The target is a ChrR Cupin-like domain protein from Burkholderiaceae.

Target sequence: MTHKDIAIHEANAGRRLHTIEEHAWAPMLIEGTRHPGFWIIPIVDDESGAWTSYWMRLDAGAKSLFHTHASTELLFVMDGIYTDQDGTDFSPRQAVTYPAGTSHWSHSREGCTVLVVTNAESTL

Starting minibinder: MSREVVEEFVDELADILRERGAKVRIRDFQGDLILAAKYKGVPVALVEEKGKIYIFFNFSEENVLILSEDQLDSLEDKFLEKADEVLEEVARS

Predicted complex (target, then binder):
């Protein structure tokens, strides 16, 4: 390992790899209420309020409870189709954003996997 | 259910699983404790909701063990019994 290789290695010291492990899915709760058929794998949960991210999987036929987004949410479809309450489908490689304060329910007819990133709308 | 009681269920189930060779992940997500593991090939997840402990097997809303706060002493026996039932079902499929 050369001197440059050592320096590059130190620059990556805070890097963390997150991978979906299929046995790591856990039931999703929003404000203490379970959303049946929704499963998550946490990636980042920054309690300072900067942001949160997680993978989310919906079983085929899963429907969320009606809920309000506490923070701006970005949702990126990795696999399957994520469907909003108005019937709009989001397909793999599409991203949708929900401003804080918006409310809806969502579902997936055949199941899907998405990446979710949330962000504080205001810092107090 | 108090955070301390949830921690007792999580810690006890983790011990049961680790003693039997399972890899266990315990995470705090938005204030909720989450346990996830793979027990003899079967996914197992524990969460608390509104005073009840839910232990899900094989990602199934129909394969669930539900425990109240006063059932911590019963956790091991009930978990192993349910897990054996699920393992037998998986082995036949």

All structures and effects on binding described here come from a prediction model, not from experiments.

## Strands 2 and 3

What do the binder swaps A37S/A45F/E49Q do to the starting design? The candidate ranks far lower, and the model cannot place it reliably. A37 only grazed the target's H23, but A45 sat against its A26 and P27, and E49 formed a salt bridge with its R34. Phenylalanine may crowd the first site, and glutamine cannot supply the charge for the second, though neither effect is isolated. The starting design remains the current lead.

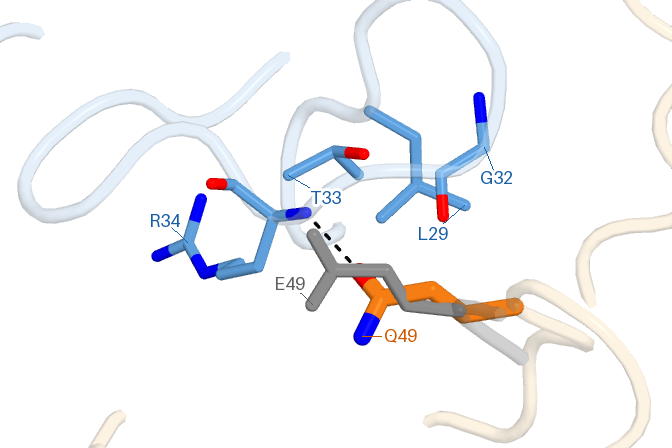
E49Q near target L29, T33 and R34, with the old side chain gray, the new one orange and the target's residues blue. Only one of the repeated predictions is pictured each time, with dashes for its possible hydrogen bonds; the discussion ignores those that don't recur across predictions.

## Three loop positions

How does Q30K/K50R/E61R fare? It is much less likely to bind, by the model, and has no dependable pose. Q30 made a backbone hydrogen bond to target D45, K50 bonded to target T33, and E61 made a second salt bridge to target R34. Setting arginine against arginine is a plausible cause, although all three sites change.

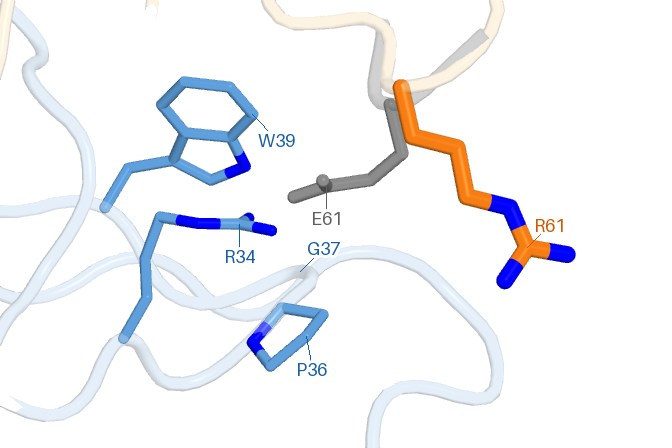
E61R laid onto the earlier design's pose, beside target R34, P36, G37 and W39.

## Methionine in strand 1

What follows from F29M alone? The calculation strongly disfavors it and finds no convincing complex. The binder's F29 lay against target I40, P42, D45, T52 and Y54. Methionine is also hydrophobic, so the site probably needs the shape of the broad, rigid ring as well.

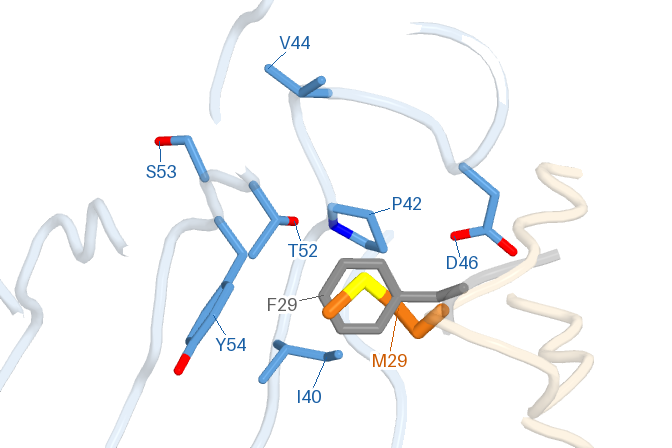
F29M among target I40, P42, T52 and Y54.

## Positions 27 and 49

Where does R27Q/E49Y rank? Far lower, with its placement uncertain. The binder's R27 rested on target P42, while E49 touched target L29 and T33 and bonded to both the side chain and backbone of target R34. Tyrosine cannot keep that salt bridge, but either swap could be responsible.

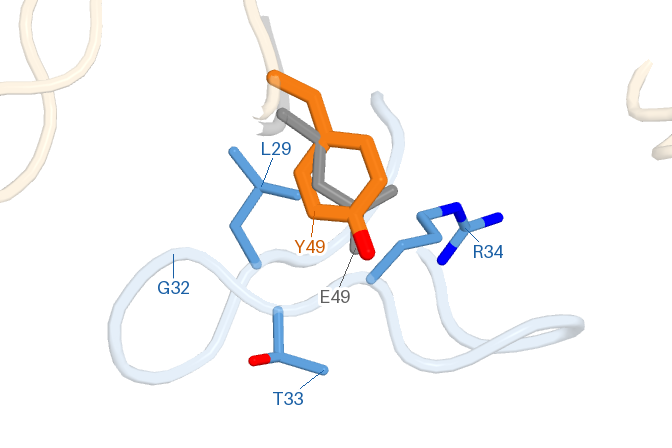
E49Y facing target L29, T33 and R34.

## Methionine and arginine

What is the effect of I34M/E49R? Binding is predicted to be weaker. In strand 2, M34 settles on target A26 and I40, which isoleucine only brushed. R49 touches target G32 and R34 but loses glutamate's salt bridge and hydrogen bond, and the binder's F56 also leaves that arginine. Charge reversal may outweigh the added packing.

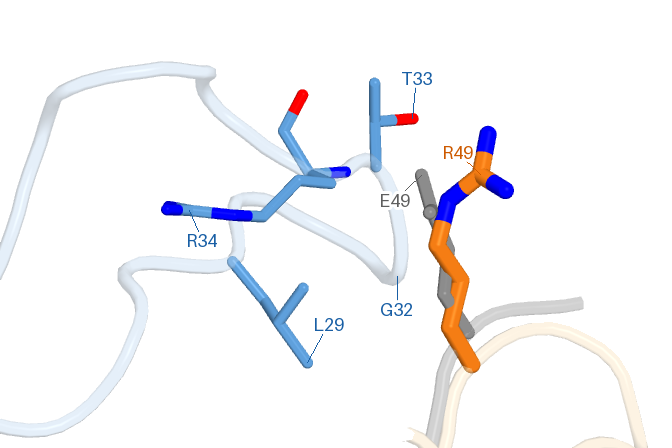
E49R with target G32, T33 and R34.

## Across three strands

How does A36V/E49R/Y54E compare? It is inferior by the score. V36 lies on target A24 as alanine did, while R49 touches target L29 and G32 without bonding to target R34. The binder's Y54 skimmed that arginine, but E54 makes no lasting contact, so an acid here apparently does not replace the one at 49.

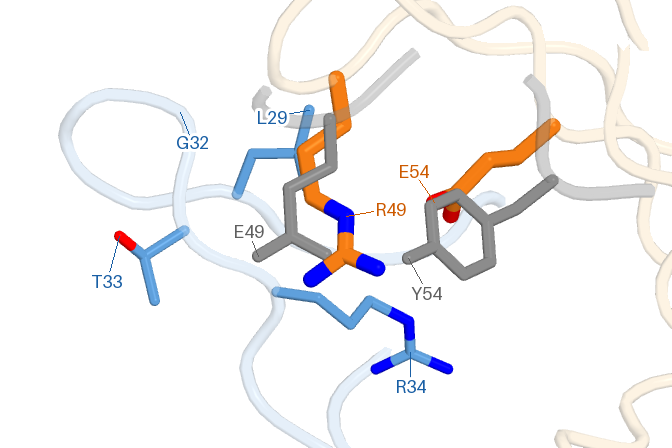
E49R and Y54E near target L29, G32 and R34.

## Positions 50 and 61

What happens with K50A/E61K? This candidate ranks far lower and yields no trustworthy pose. Alanine lacks the side chain to bond with target T33. E61 had paired with target R34, touched target P36 and bonded to the backbone of target G37. A positive charge in its place may be repelled, as suspected for E61R.

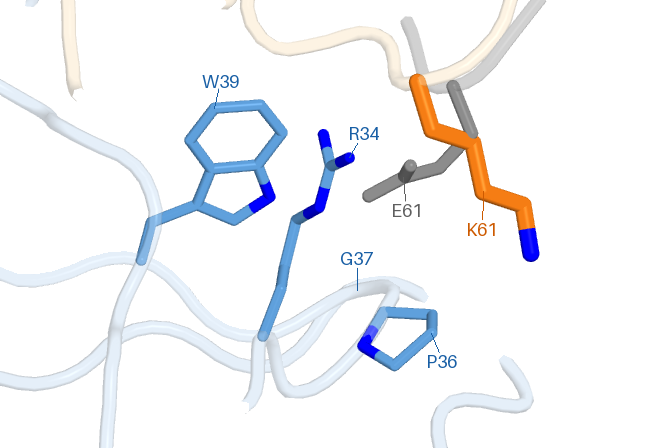
E61K beside target R34, P36 and G37.

## Tyrosine, leucine and aspartate

What does the model make of F29Y/E49L/S60D? It judges binding much less likely and cannot settle on an arrangement. Tyrosine adds a hydroxyl to the closely packed ring at 29, leucine removes a partner for target R34, and aspartate brings charge to a loop position that hardly reached target W39. Their separate costs are unknown.

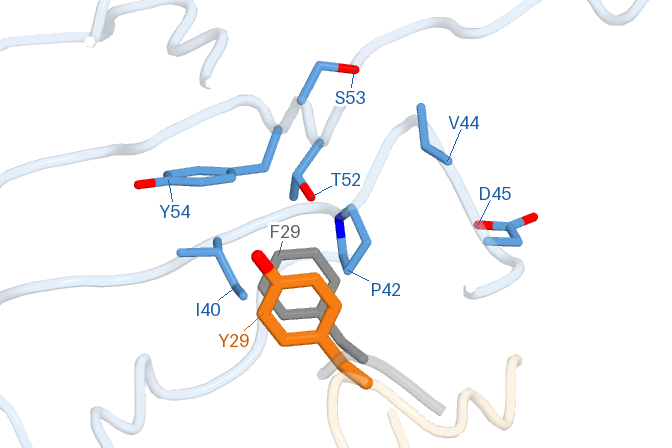
F29Y among target I40, P42, D45 and Y54.

## A loop, a strand and a helix

How does Q30R/A45S/V90I perform? It is predicted to bind more tightly and becomes the current lead. Where Q30 offered a backbone bond, the longer R30 reaches target T52 and E121, whose negative charge should suit it. S45 keeps contact with target A26 but not P27, and helix position 90 has no stable contact before or after. Arginine is a plausible contributor, though the gain belongs to all three together.

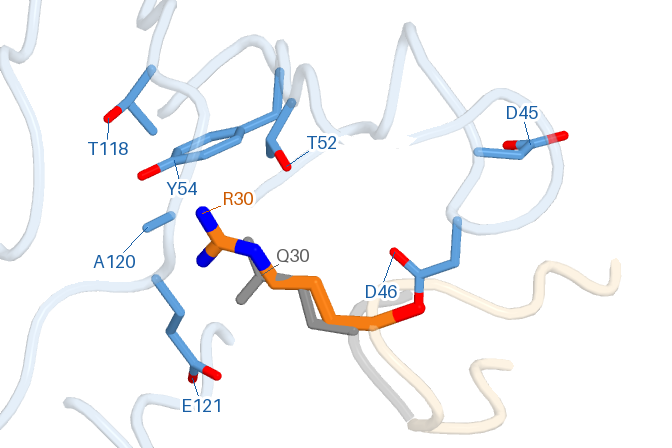
Q30R near target D45, T52 and E121.

## A methyl group at 45

What does S45T change? The candidate ranks lower than the current lead. Threonine touches target A26 and P27, whereas serine touched only A26. The added contact does not explain the result, but a branched side chain may fit poorly where alanine and serine are accommodated.

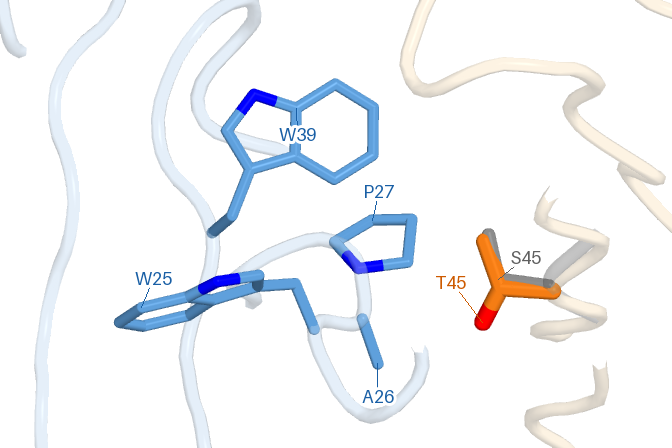
S45T against target A26 and P27.

## Positions 32 and 54

How is D32N/Y54F judged? The calculation favors it, making it the current lead. N32 skims target L29 as aspartate did, F54 gains a light touch on target R34, and the binder's E49 loses contact with target L29. Shedding a charge and a hydroxyl might ease burial at the interface's edge, but these contacts explain little.

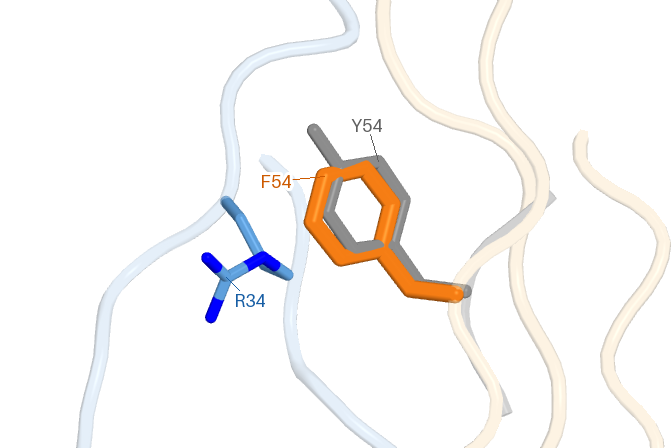
Y54F next to target R34.

## Valine and tryptophan

What comes of N32V/E49W? Predicted binding is much weaker. V32 still only brushes target L29. W49 lies on target L29 and R34 and bonds to the backbone of target G32, but the salt bridge goes, as do the binder's K50 bond to target T33 and R30 contact with target E121. Bulk seems a poor substitute for charge pairing.

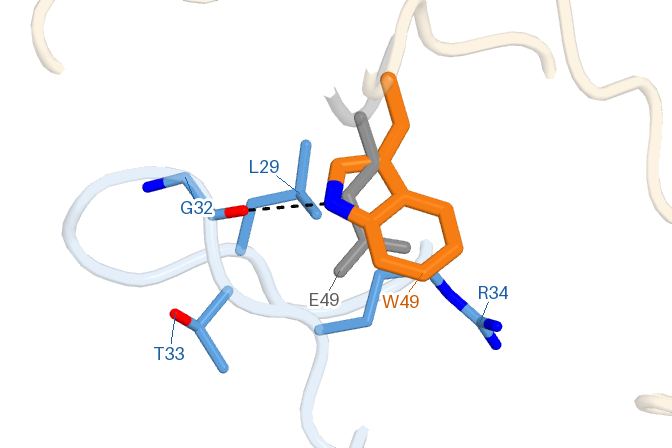
W49 of the E49W swap with target L29, G32 and R34.

## Rings in two loops

Where does R30H/F59W stand? It is far inferior by the score. H30 touches target T52, giving up arginine's backbone bond to target D45 and contact with target E121. W59 adds target E22 to phenylalanine's partners W25, W39 and R57, while the binder's E49 slips off target T33. The losses at 30, excess bulk at 59 or both could account for this.

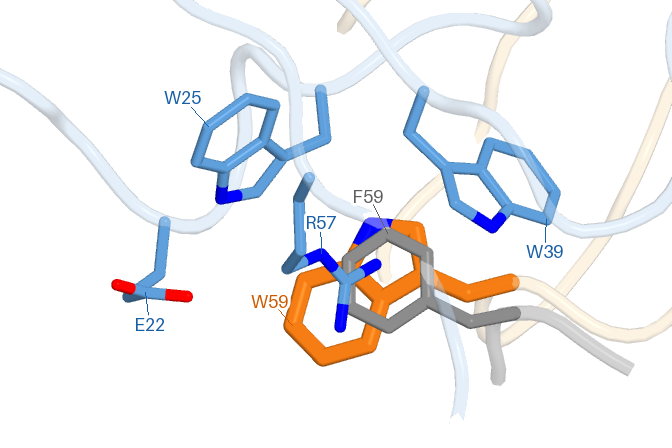
F59W among target E22, W25, W39 and R57.

## Glutamate in strand 2

What does N32E do by itself? It makes binding less likely, by the model. A faint contact with target L29 gives way to one with target G32, and the binder's I34 leaves target P42. The earlier gain that included D32N is consistent with negative charge being unhelpful here, although no clear repelling partner appears.

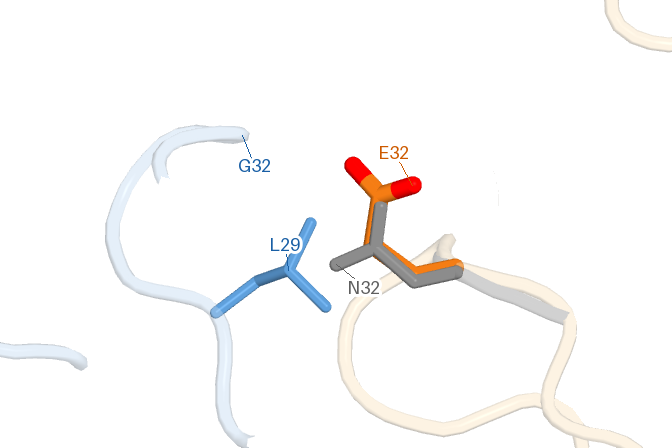
N32E near target L29 and G32.

## Isoleucine at 30

How does R30I compare with the current lead? It ranks lower. Isoleucine touches target T52 but loses the backbone bond to target D45 and the contact with target E121, even as the binder's E49 regains target L29. This single swap shows that arginine contributes, probably through its reach and charge near acidic residues.

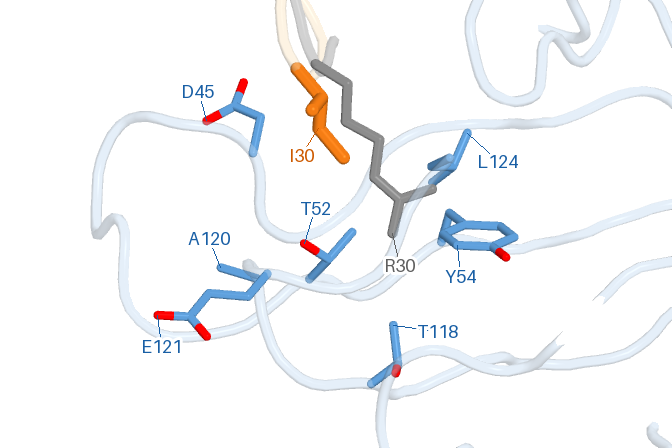
R30I beside target D45, T52 and E121.

## Isoleucine at 59

What is the outcome of F59I? It is superior by the score and becomes the current lead. Isoleucine keeps target W25, W39 and R57 and adds E22. The binder's E61 now packs against target G37 and W39, and its P43 against target H23, although its I34 loosens from target A26 and P42. Since tryptophan also reached target E22, the likelier explanation is that a compact hydrophobic side chain lets the loop settle.

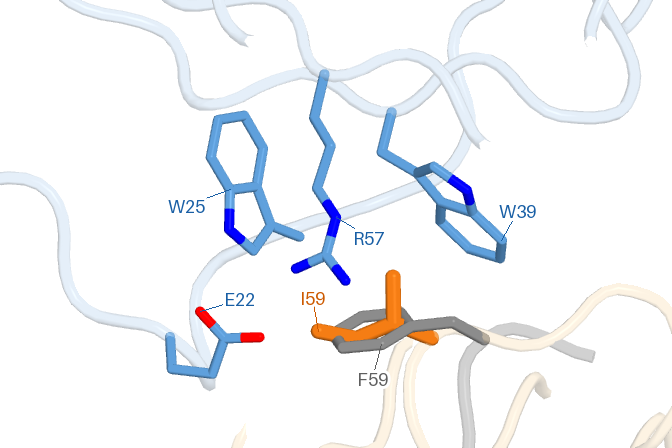
F59I with target E22, W25, W39 and R57.

## Three basic side chains

How does I34K/A37R/S45H fare? It is heavily disfavored by the calculation, with no reliable binding mode. I34 lay lightly by target A26, I40 and P42, A37 by target H23, and S45 against target A26. Larger, polar side chains may crowd this largely nonpolar surface, though no single swap can be blamed.

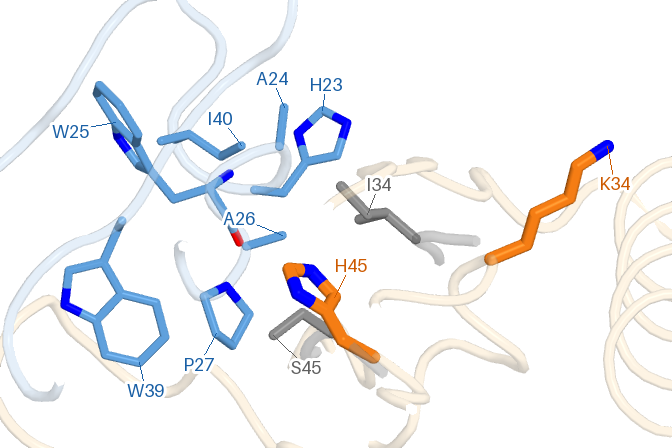
S45H and I34K laid onto the earlier design's pose, near target A26, P27 and I40.

## Isoleucine at 29

What does F29I bring? The candidate is predicted to bind far more weakly. Of phenylalanine's target partners I40, P42, D45 and Y54, isoleucine retains only P42. The neighboring R30 trades target D45 and E121 for a bond to the backbone of target A120. As with methionine, hydrophobicity without the ring appears insufficient.

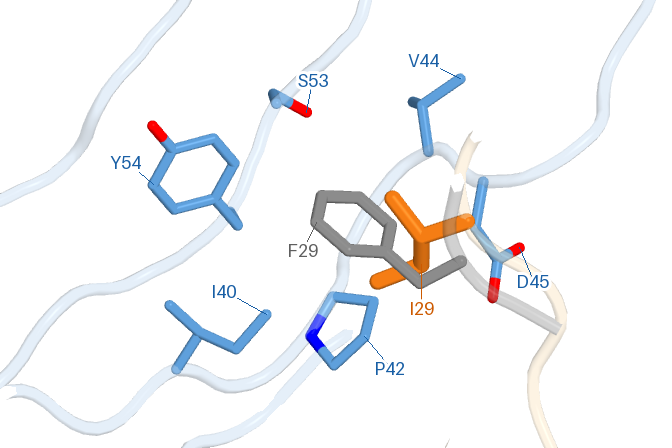
F29I among target I40, P42, D45 and Y54.

## Positions 27 and 59

How does R27Y/I59D turn out? It ranks lower. Y27 stays on target P42 but exchanges a bond to that residue's backbone for one to target H23. D59 gains a salt bridge with target R57 and backbone bonds to target W25 and R57, while losing target E22 and W39. The binder's R25 also loses its salt bridge with target E21. The new polar contacts may not repay the lost packing and the cost of shedding water.

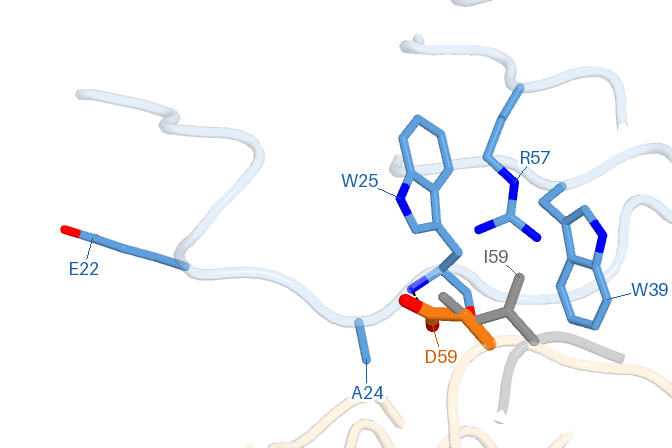
I59D beside target W25, W39 and R57.

## The resulting design

The best design carries Q30R/D32N/A45S/Y54F/F59I/V90I. It ranks far higher than the start, and its modelled interface is confident.

Final sequence: MSREVVEEFVDELADILRERGAKVRIRDFRGNLILAAKYKGVPVSLVEEKGKIFIFFNISEENVLILSEDQLDSLEDKFLEKADEVLEEIARS

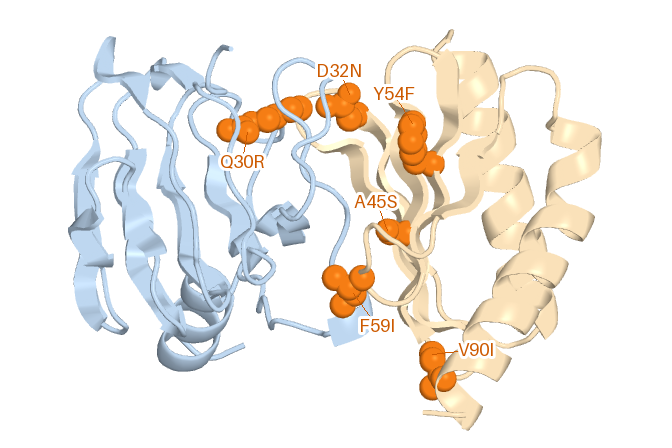
The whole final complex, with the target pale blue, the binder pale orange and side chains that differ from the start as orange spheres.

## What this target wants

The predictions favor two hydrophobic anchors of different shapes: the binder's F29 across target I40, P42 and Y54, and its compact I59 against target W25 and W39. Between them, the binder's V47 and F56 cover target P27, though neither was varied.

They also favor complementary charge, with the binder's R30 near target D45 and E121, and its E49 and E61 both paired with target R34. Every candidate replacing either glutamate ranks lower, although each carries other swaps too. Position 45 appears best kept small and unbranched, and asparagine is preferred to glutamate at 32.

By the model, the things to avoid are losing the ring at 29, facing target R34 with positive charge, and crowding the surface around target A26. Extra contacts alone do not ensure tighter predicted binding.